# Nanobody variants against a methionine sulfoxide reductase

The nanobody covered a surface made mostly of loops on peptide-methionine (R)-S-oxide reductase from Astrocoeniina, where charged side chains lay among aromatic residues and prolines. All structures and binding outcomes described here were computed, not measured.

Target sequence: MKFCCDYFLLFIVLTVKRFLMGSEATKTEQEPYKVEFSEQELRERLTPQQYRVTQEKGTERAFTGELVNNKKAGVYRCVVCGKELFLSDTKFDSGSGWPSFWDTPTDGTVRKITDTSHFMTRTEVTCADCGAHLGHVFDDGPRPTGQRYCINSASLKFDPSKGKHD

Starting nanobody: QVQLQESGGGLVQPGGSLRLSCAASGFTISDYNMYWVRQAPGEGREWVSVISLFRGKTYYADSVKGRFTIARDNVKNTLYLLMDSLKSDDTAVYYCAAGRPGVVDVDQFDHWGQGTQVTVSS

Predicted starting complex, target first:
Amino acid sequence: MKFCCDYFLLFIVLTVKRFLMGSEATKTEQEPYKVEFSEQELRERLTPQQYRVTQEKGTERAFTGELVNNKKAGVYRCVVCGKELFLSDTKFDSGSGWPSFWDTPTDGTVRKITDTSHFMTRTEVTCADCGAHLGHVFDDGPRPTGQRYCINSASLKFDPSKGKHD
Amino acid sequence: QVQLQESGGGLVQPGGSLRLSCAASGFTISDYNMYWVRQAPGEGREWVSVISLFRGKTYYADSVKGRFTIARDNVKNTLYLLMDSLKSDDTAVYYCAAGRPGVVDVDQFDHWGQGTQVTVSS
């Protein structure tokens, strides 16, 4: 009986299958996005920083994003697809060096994906319509929600309010 | 002169209802996140509810969720708290307060009212 060989082959198959299933599960277990764009269109339309953040899960350097200190009334939209992601009335100064929000406008605005990489458990947030990487959400936020959405400026486009009342 | 003035408090039996009003002058309430905060005898201040400035989304402390309703009238520049199914634990002085965006700590809110007493007892 080839027990060592069978065990060795089973181990290799399990390792490869776990790696491939992880990749496939990320893509195939997700619901289809409402909006999809080709890589060519995104590379032509987005800056290299926007592409790296939204498409490659990059994180901009702290305190470098143009929206960190933005205090204007308005809407923060996905830079990729234009979806309303955050409103100015939930933006707050976290001291983190990234735009921070304590809530989204409606449930289902973002997808929350558990990230256990790098010996840490974090919750990634992506745009629910197009899948663009936005940042992470933490449980150390202020009232009323206790949540802190820590979002890359490069994933957002600010749309100033024309009026304060809807 | 900036002012917030609460009214509508009083004595009510358990299960009763009250409507609190907070009239603002000297500033526009739609420029702020507007809060109700209460303080029971011998206790610290406890946030109760907030209505956000931009889209008017409402939030409630777990202890009042489903019983209290915050509302605002931007024309009258007035904040409201509709209180239903009142309990003895709701006995407190109720304050309205204004916090500009970015301010989330109760101790740093920009404007405060003088408070109105709500007493729930049989």
């Amino acid at each position: 009986m080839k027990f060592c060989c069978d065990y060795f082959l089973l181990f290799i198959v399990l390792t490869v299958k776990r790696f491939l299933m992880g990749s496939e599960a990320t893509k195939t277990e997700q619901e289809p996005y409402k909006v999809e764009f080709s890589e060519q269109e995104l590379r032509e339309r987005l800056t290299p920083q926007q592409y790296r953040v939204t498409q490659e899960k990059g994180t901009e350097r702290a305190f470098t994003g143009e929206l960190v200190n933005n205090k204007k009334a308005g809407v923060y939209r996905c830079v990729v697809c234009g979806k309303e992601l955050f409103l100015s009335d939930t933006k707050f100064d976290s001291g983190s060096g990234w735009p921070s929000f304590w809530d989204t406008p409606t449930d289902g605005t973002v997808r929350k994906i558990t990230d256990t990489s790098h010996f840490m458990t974090r919750t990634e947030v992506t745009c629910a319509d197009c899948g663009a990487h936005l940042g992470h959400v933490f449980d150390d936020g202020p009232r009323p929600t206790g949540q802190r959405y820590c979002i890359n400026s490069a994933s957002l486009k600010f749309d100033p309010s024309k009026g304060k009342h809807d | 002169q900036v002012q917030l003035q609460e009214s509508g408090g009083g004595l009510v039996q358990p299960g009763g209802s009250l409507r609190l009003s907070c009239a603002a002058s000297g500033f526009t309430i739609s420029d702020y996140n507007m809060y109700w905060v209460r303080q029971a005898p011998g206790e610290g201040r406890e946030w109760v509810s907030v209505i956000s400035l931009f889209r008017g989304k409402t939030y409630y402390a777990d202890s009042v969720k489903g019983r209290f309703t915050i509302a605002r009238d931007n024309v009258k520049n007035t904040l409201y708290l509709l209180m239903d199914s009142l309990k003895s634990d709701d006995t407190a002085v109720y304050y309205c307060a204004a916090g500009r965006p970015g301010v989330v700590d109760v101790d740093q809110f920009d404007h405060w009212g003088q408070g109105t007493q709500v007493t729930v007892s049989s």

Numbering is sequential along each chain and follows no antibody scheme. The starting nanobody served as the first working design.

## 1. F54L

Binder Phe54, in CDR2, lay against target Gly74, Leu87 and Asp89, with its backbone hydrogen-bonded to Asp89. Against the working design, F54L won on predicted binding and was kept. Leucine preserved that bond and touched target Gly74, Asp89 and Lys162. A smaller, nonaromatic side chain may have fitted more easily.

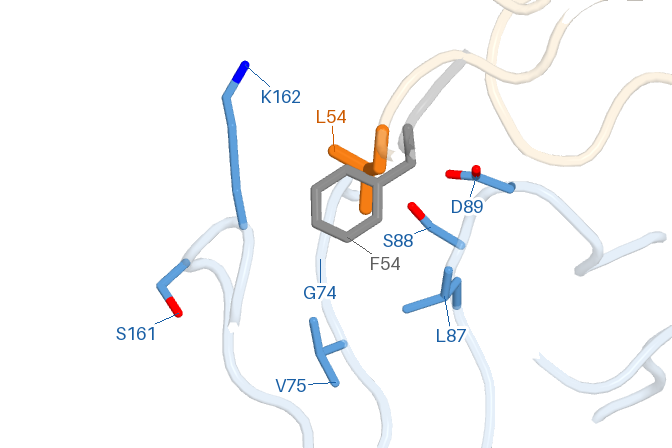
F54L is shown with the old side chain gray, the new one orange, and target residues including Gly74, Leu87 and Asp89 blue. Here and below, any dashes link polar atoms that lie close in one sampled model; the text counts only contacts that most of the models share.

## 2. S52L

Binder Ser52, in CDR2, hydrogen-bonded to target Asp89. The S52L form was predicted to perform far better than the working design and replaced it. Leucine gave up the bond but stayed against Asp89 and reached target Trp102. Covering that ring probably outweighed the polar loss. Elsewhere, binder Pro101 met target Asp89, and binder Leu54 left target Gly74.

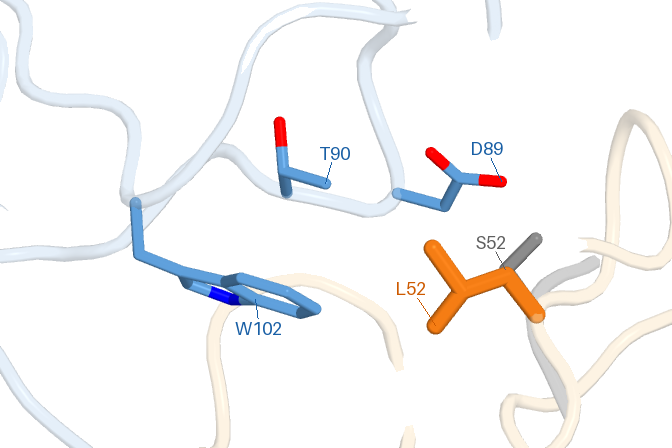
S52L is shown beside target Asp89, Thr90 and Trp102.

## 3. R55Q

Binder Arg55, in CDR2, formed a salt bridge with target Glu84 and rested on Leu87. For the binder carrying R55Q, modelled association was disfavored relative to the working design, so arginine stayed. Glutamine touched target Leu87 and Pro105, but a neutral amide cannot form a salt bridge, which likely explained the loss.

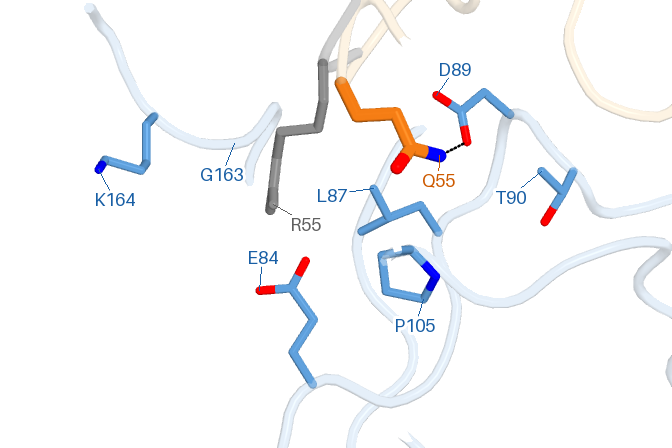
R55Q is shown near target Glu84, Leu87 and Pro105.

## 4. P101I

Binder Pro101, in CDR3, touched target Asp89. P101I beat the working design on predicted binding and was carried forward. Isoleucine lay against target Lys71, Ala73 and Ser88 instead, suggesting that its branched hydrocarbon covered a patch beyond the reach of proline's compact ring.

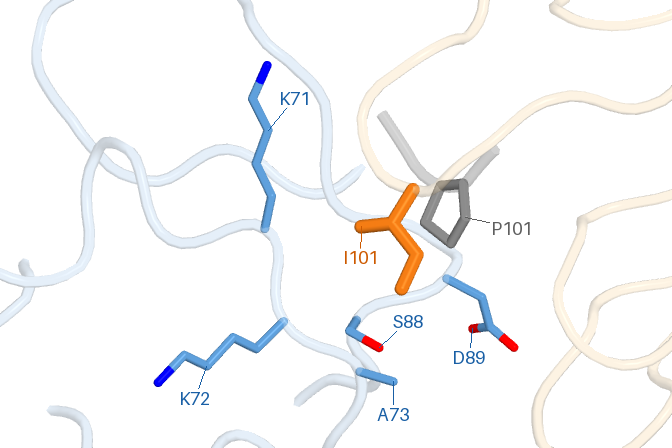
P101I is shown with target Lys71, Ala73, Ser88 and Asp89.

## 5. L52F

Binder Leu52 sat against target Asp89 and Trp102. The L52F form performed far worse than the working design in the prediction and was dropped. Phenylalanine kept both partners, but binder Asn33 lost its hydrogen bond to the target Asp89 backbone, and binder Leu53 lost contact with the same residue. The rigid ring probably displaced its neighbors, at a cost that new contacts from binder Leu54 and Arg55 did not repay.

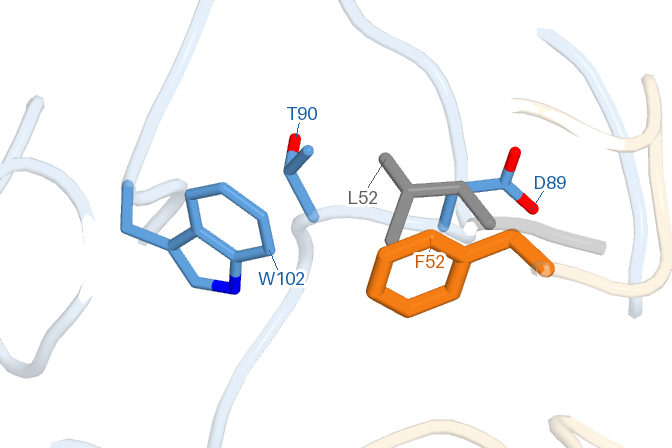
L52F is shown beside target Asp89, Thr90 and Trp102.

## 6. Y59L

Binder Tyr59, in CDR2, lay against target Trp102 and Pro144 and hydrogen-bonded to Asp103. With Y59L, computed association was disfavored relative to the working design, and tyrosine stayed. Leucine retained the nonpolar contacts but could not bond to Asp103, while binder Lys57 lost a hydrogen bond to the target Pro105 backbone. Those polar losses plausibly accounted for the decline.

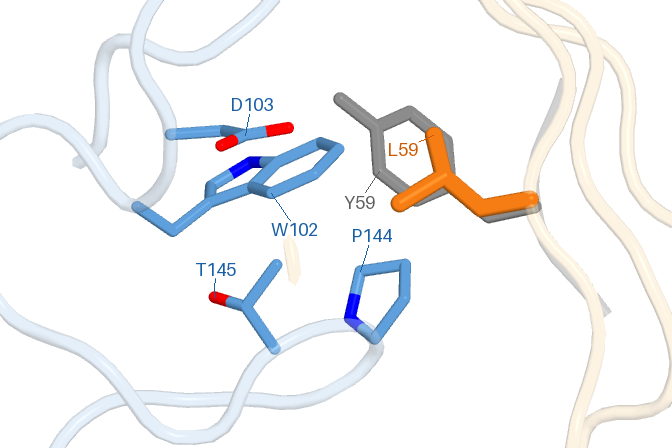
Y59L is shown near target Trp102, Asp103 and Pro144.

## 7. L53W

Binder Leu53, in CDR2, touched target Asp89. Against the working design, L53W lost heavily on predicted binding and was set aside. Tryptophan added target Ala73, but binder Leu54 no longer nestled against target Asp89, and binder Ile101 left target Lys71. The bulky indole may have crowded both binder loops.

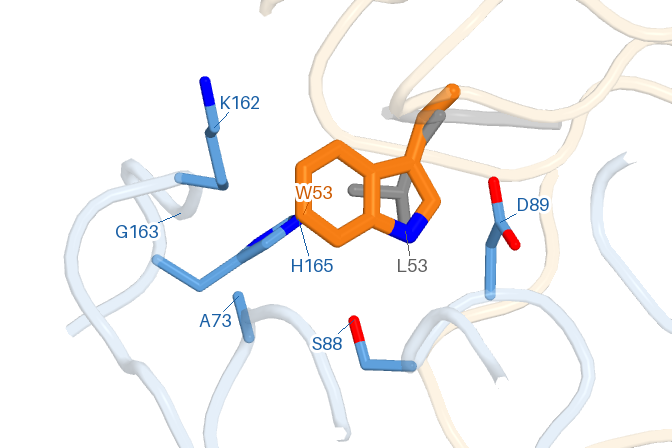
L53W is shown with target Ala73, Ser88 and Asp89.

## 8. Y59A

This substitution removed the ring and hydroxyl with which binder Tyr59 engaged target Trp102, Pro144 and Asp103. The Y59A form was predicted to perform worse than the working design and was not kept. Alanine reached only Pro144, and binder Lys57 again lost its bond to target Pro105. Both replacements lacked the same hydrogen bonds, suggesting that tyrosine supplied more than nonpolar bulk.

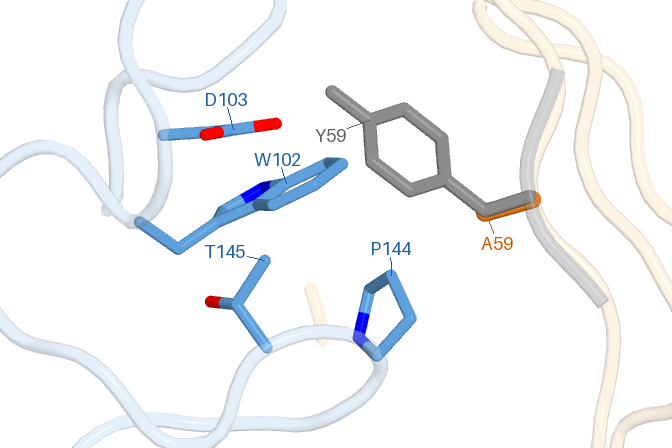
Y59A is shown near target Trp102, Asp103 and Pro144.

## 9. L53F

Binder Leu53 had target Asp89 as its only partner. For the L53F mutant, modelled association was on par with the working design, which retained leucine. Phenylalanine added target Ala73, and binder Gly102 gained a backbone hydrogen bond with target Asp93, without evident benefit. The site apparently had room for one ring, though not for tryptophan's two.

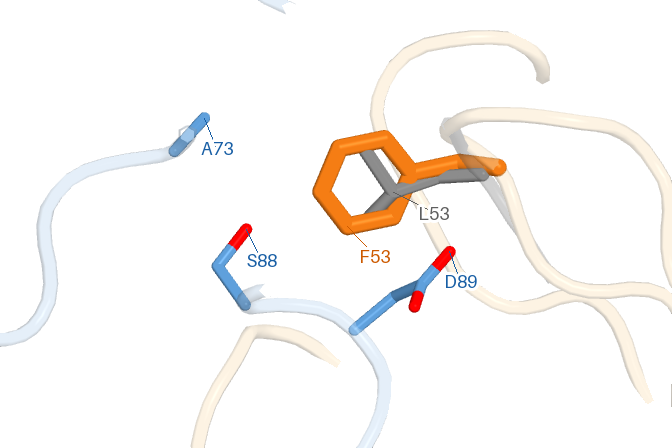
L53F is shown with target Ala73, Ser88 and Asp89.

## 10. L52N

A polar amide of similar size replaced binder Leu52, which contacted target Asp89 and Trp102. L52N lost to the working design on predicted binding and was discarded. Asparagine touched the same two residues, so the difference probably lay in chemistry: an amide is costlier to withdraw from water than a hydrocarbon.

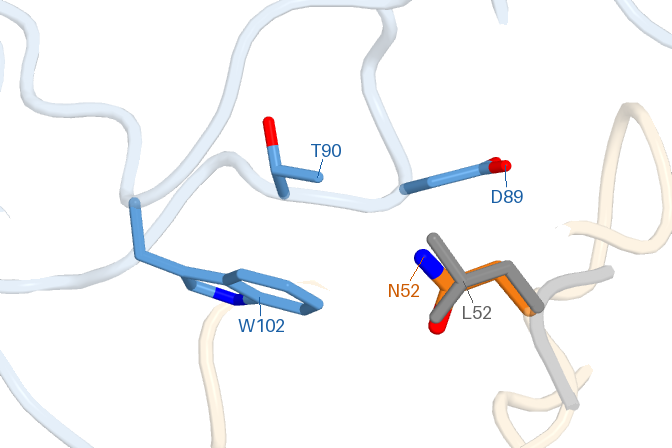
L52N is shown beside target Asp89, Thr90 and Trp102.

## 11. L54W

Binder Leu54 by now rested on target Leu87 and Asp89, with its backbone still bonded to Asp89. The L54W form was computed to perform worse than the working design, so leucine remained. Tryptophan kept these interactions and added target Ala73, Gly74 and Lys162, but binder Lys57 lost its bond to target Pro105. As with the original phenylalanine, aromatic bulk seemed to fit less well.

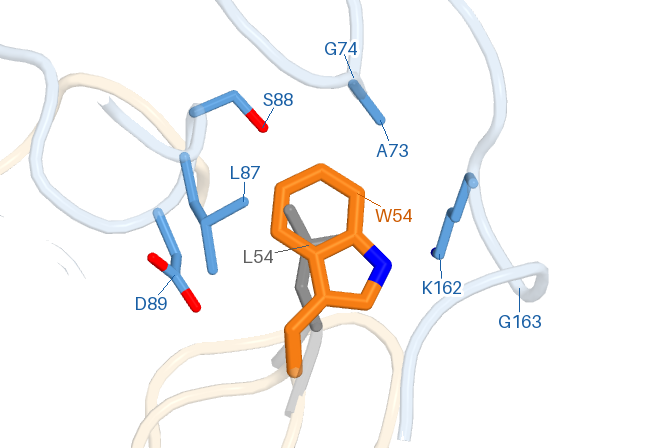
L54W is shown among target Ala73, Gly74, Leu87, Asp89 and Lys162.

## 12. I101L

Binder Ile101 covered target Lys71, Ala73 and Ser88. With I101L, predicted association matched that of the working design, and isoleucine stayed. Leucine traded target Lys71 for Asp89, while binder Gly102 lost its backbone hydrogen bond with target Lys91. Either branched hydrocarbon appeared adequate for this patch.

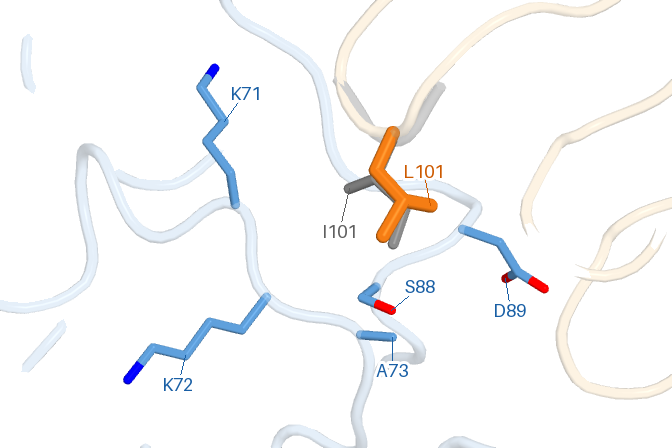
I101L is shown with target Lys71, Ala73, Ser88 and Asp89.

## 13. L52D

This substitution put an acid where binder Leu52 met target Asp89 and Trp102. Against the working design, L52D lost by a wide margin on predicted binding and was rejected. Aspartate gave up Trp102 and brought its negative charge close to Asp89. Repulsion probably compounded the loss of nonpolar contact.

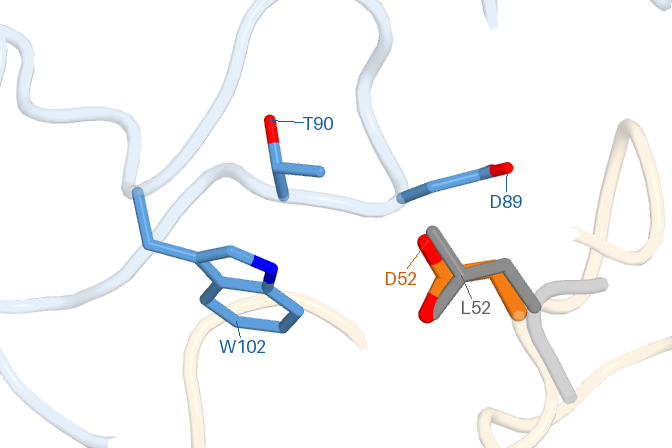
L52D is shown beside target Asp89, Thr90 and Trp102.

## 14. L52R

Here a long, basic side chain replaced binder Leu52 next to target Asp89 and Trp102. The L52R form was predicted to perform far worse than the working design and was dropped. Arginine formed a salt bridge with Asp89 and touched target Thr90 and Trp102, but the nanobody shifted on the surface. Binder Lys57 lost its bond to target Pro105, and binder Ile101 left target Lys71. Arginine was likely too long for the site, despite its complementary charge.

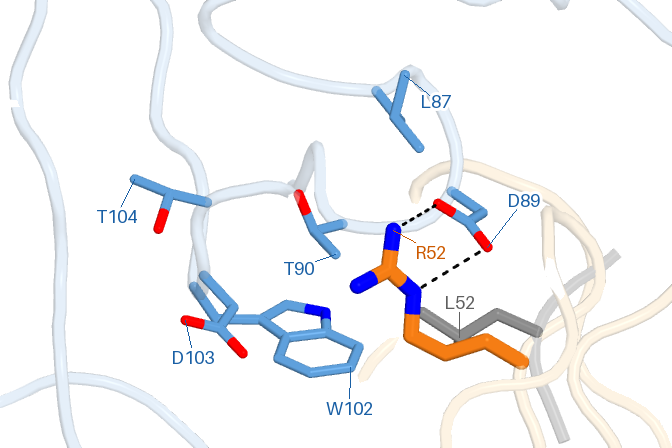
L52R is shown among target Leu87, Asp89, Thr90 and Trp102.

## 15. I101H

Binder Ile101 presented a nonpolar side chain to target Lys71, Ala73 and Ser88. For the I101H mutant, modelled association was disfavored relative to the working design, which stood unchanged. Histidine kept those partners, added target Lys72 and Asp89, and hydrogen-bonded to the Lys71 backbone, while binder Lys57 lost its bond to target Pro105. The contacts did not clearly explain the result, though burying a polar ring may have been costly.

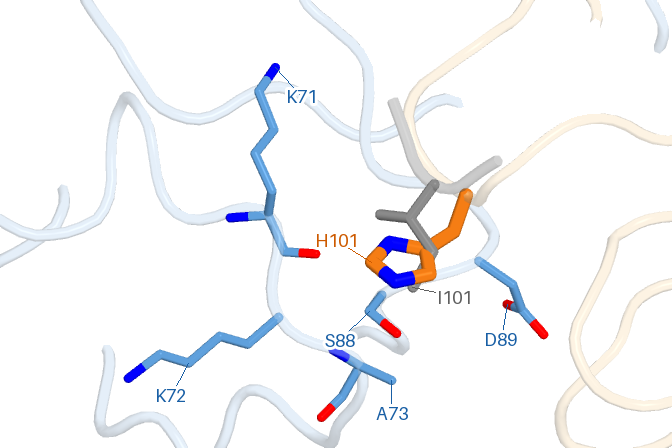
I101H is shown with target Lys71, Lys72, Ala73, Ser88 and Asp89.

## The resulting design and the target's preferences

The best design was F54L+S52L+P101I. It was predicted to bind far better than the starting nanobody, and its interface was modelled with confidence.

Final sequence: QVQLQESGGGLVQPGGSLRLSCAASGFTISDYNMYWVRQAPGEGREWVSVILLLRGKTYYADSVKGRFTIARDNVKNTLYLLMDSLKSDDTAVYYCAAGRIGVVDVDQFDHWGQGTQVTVSS

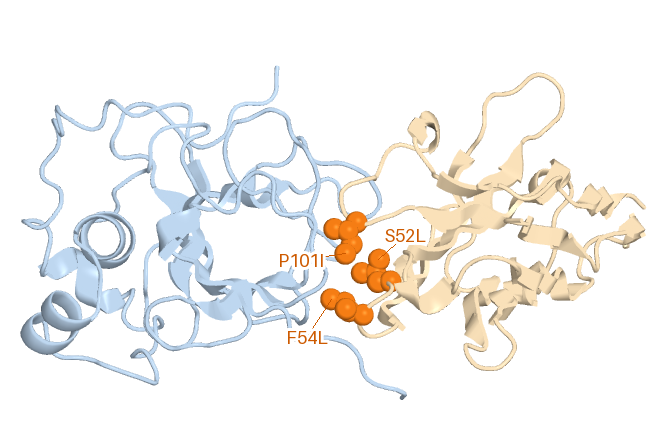
The final complex is shown with the target pale blue, the binder pale orange, and side chains that differ from the start as orange spheres.

The predictions favored medium-sized aliphatic side chains around target Asp89. Binder position 52 was especially selective: leucine against target Trp102 outperformed every polar, charged or aromatic residue tried. Binder position 54 preferred leucine to aromatics, position 53 accepted leucine or phenylalanine, and position 101 did best with isoleucine or leucine near target Ala73 and Ser88.

They also favored keeping binder Arg55 paired with target Glu84, and binder Tyr59 bonded to target Asp103. Other contacts were never tested by substitution: binder Lys57 bridged to target Asp103, binder Asn33 and Gly102 bonded to the target backbone, binder Trp47 covered target Arg143 and Pro144, and binder Val104 met target Phe92 and Pro142.

On the binder, the predictions argued most strongly against either charge or a phenyl ring at 52 and against tryptophan at 53. Extra contacts were a poor guide, and modelled binding generally favored side chains that fitted without disturbing their neighbors.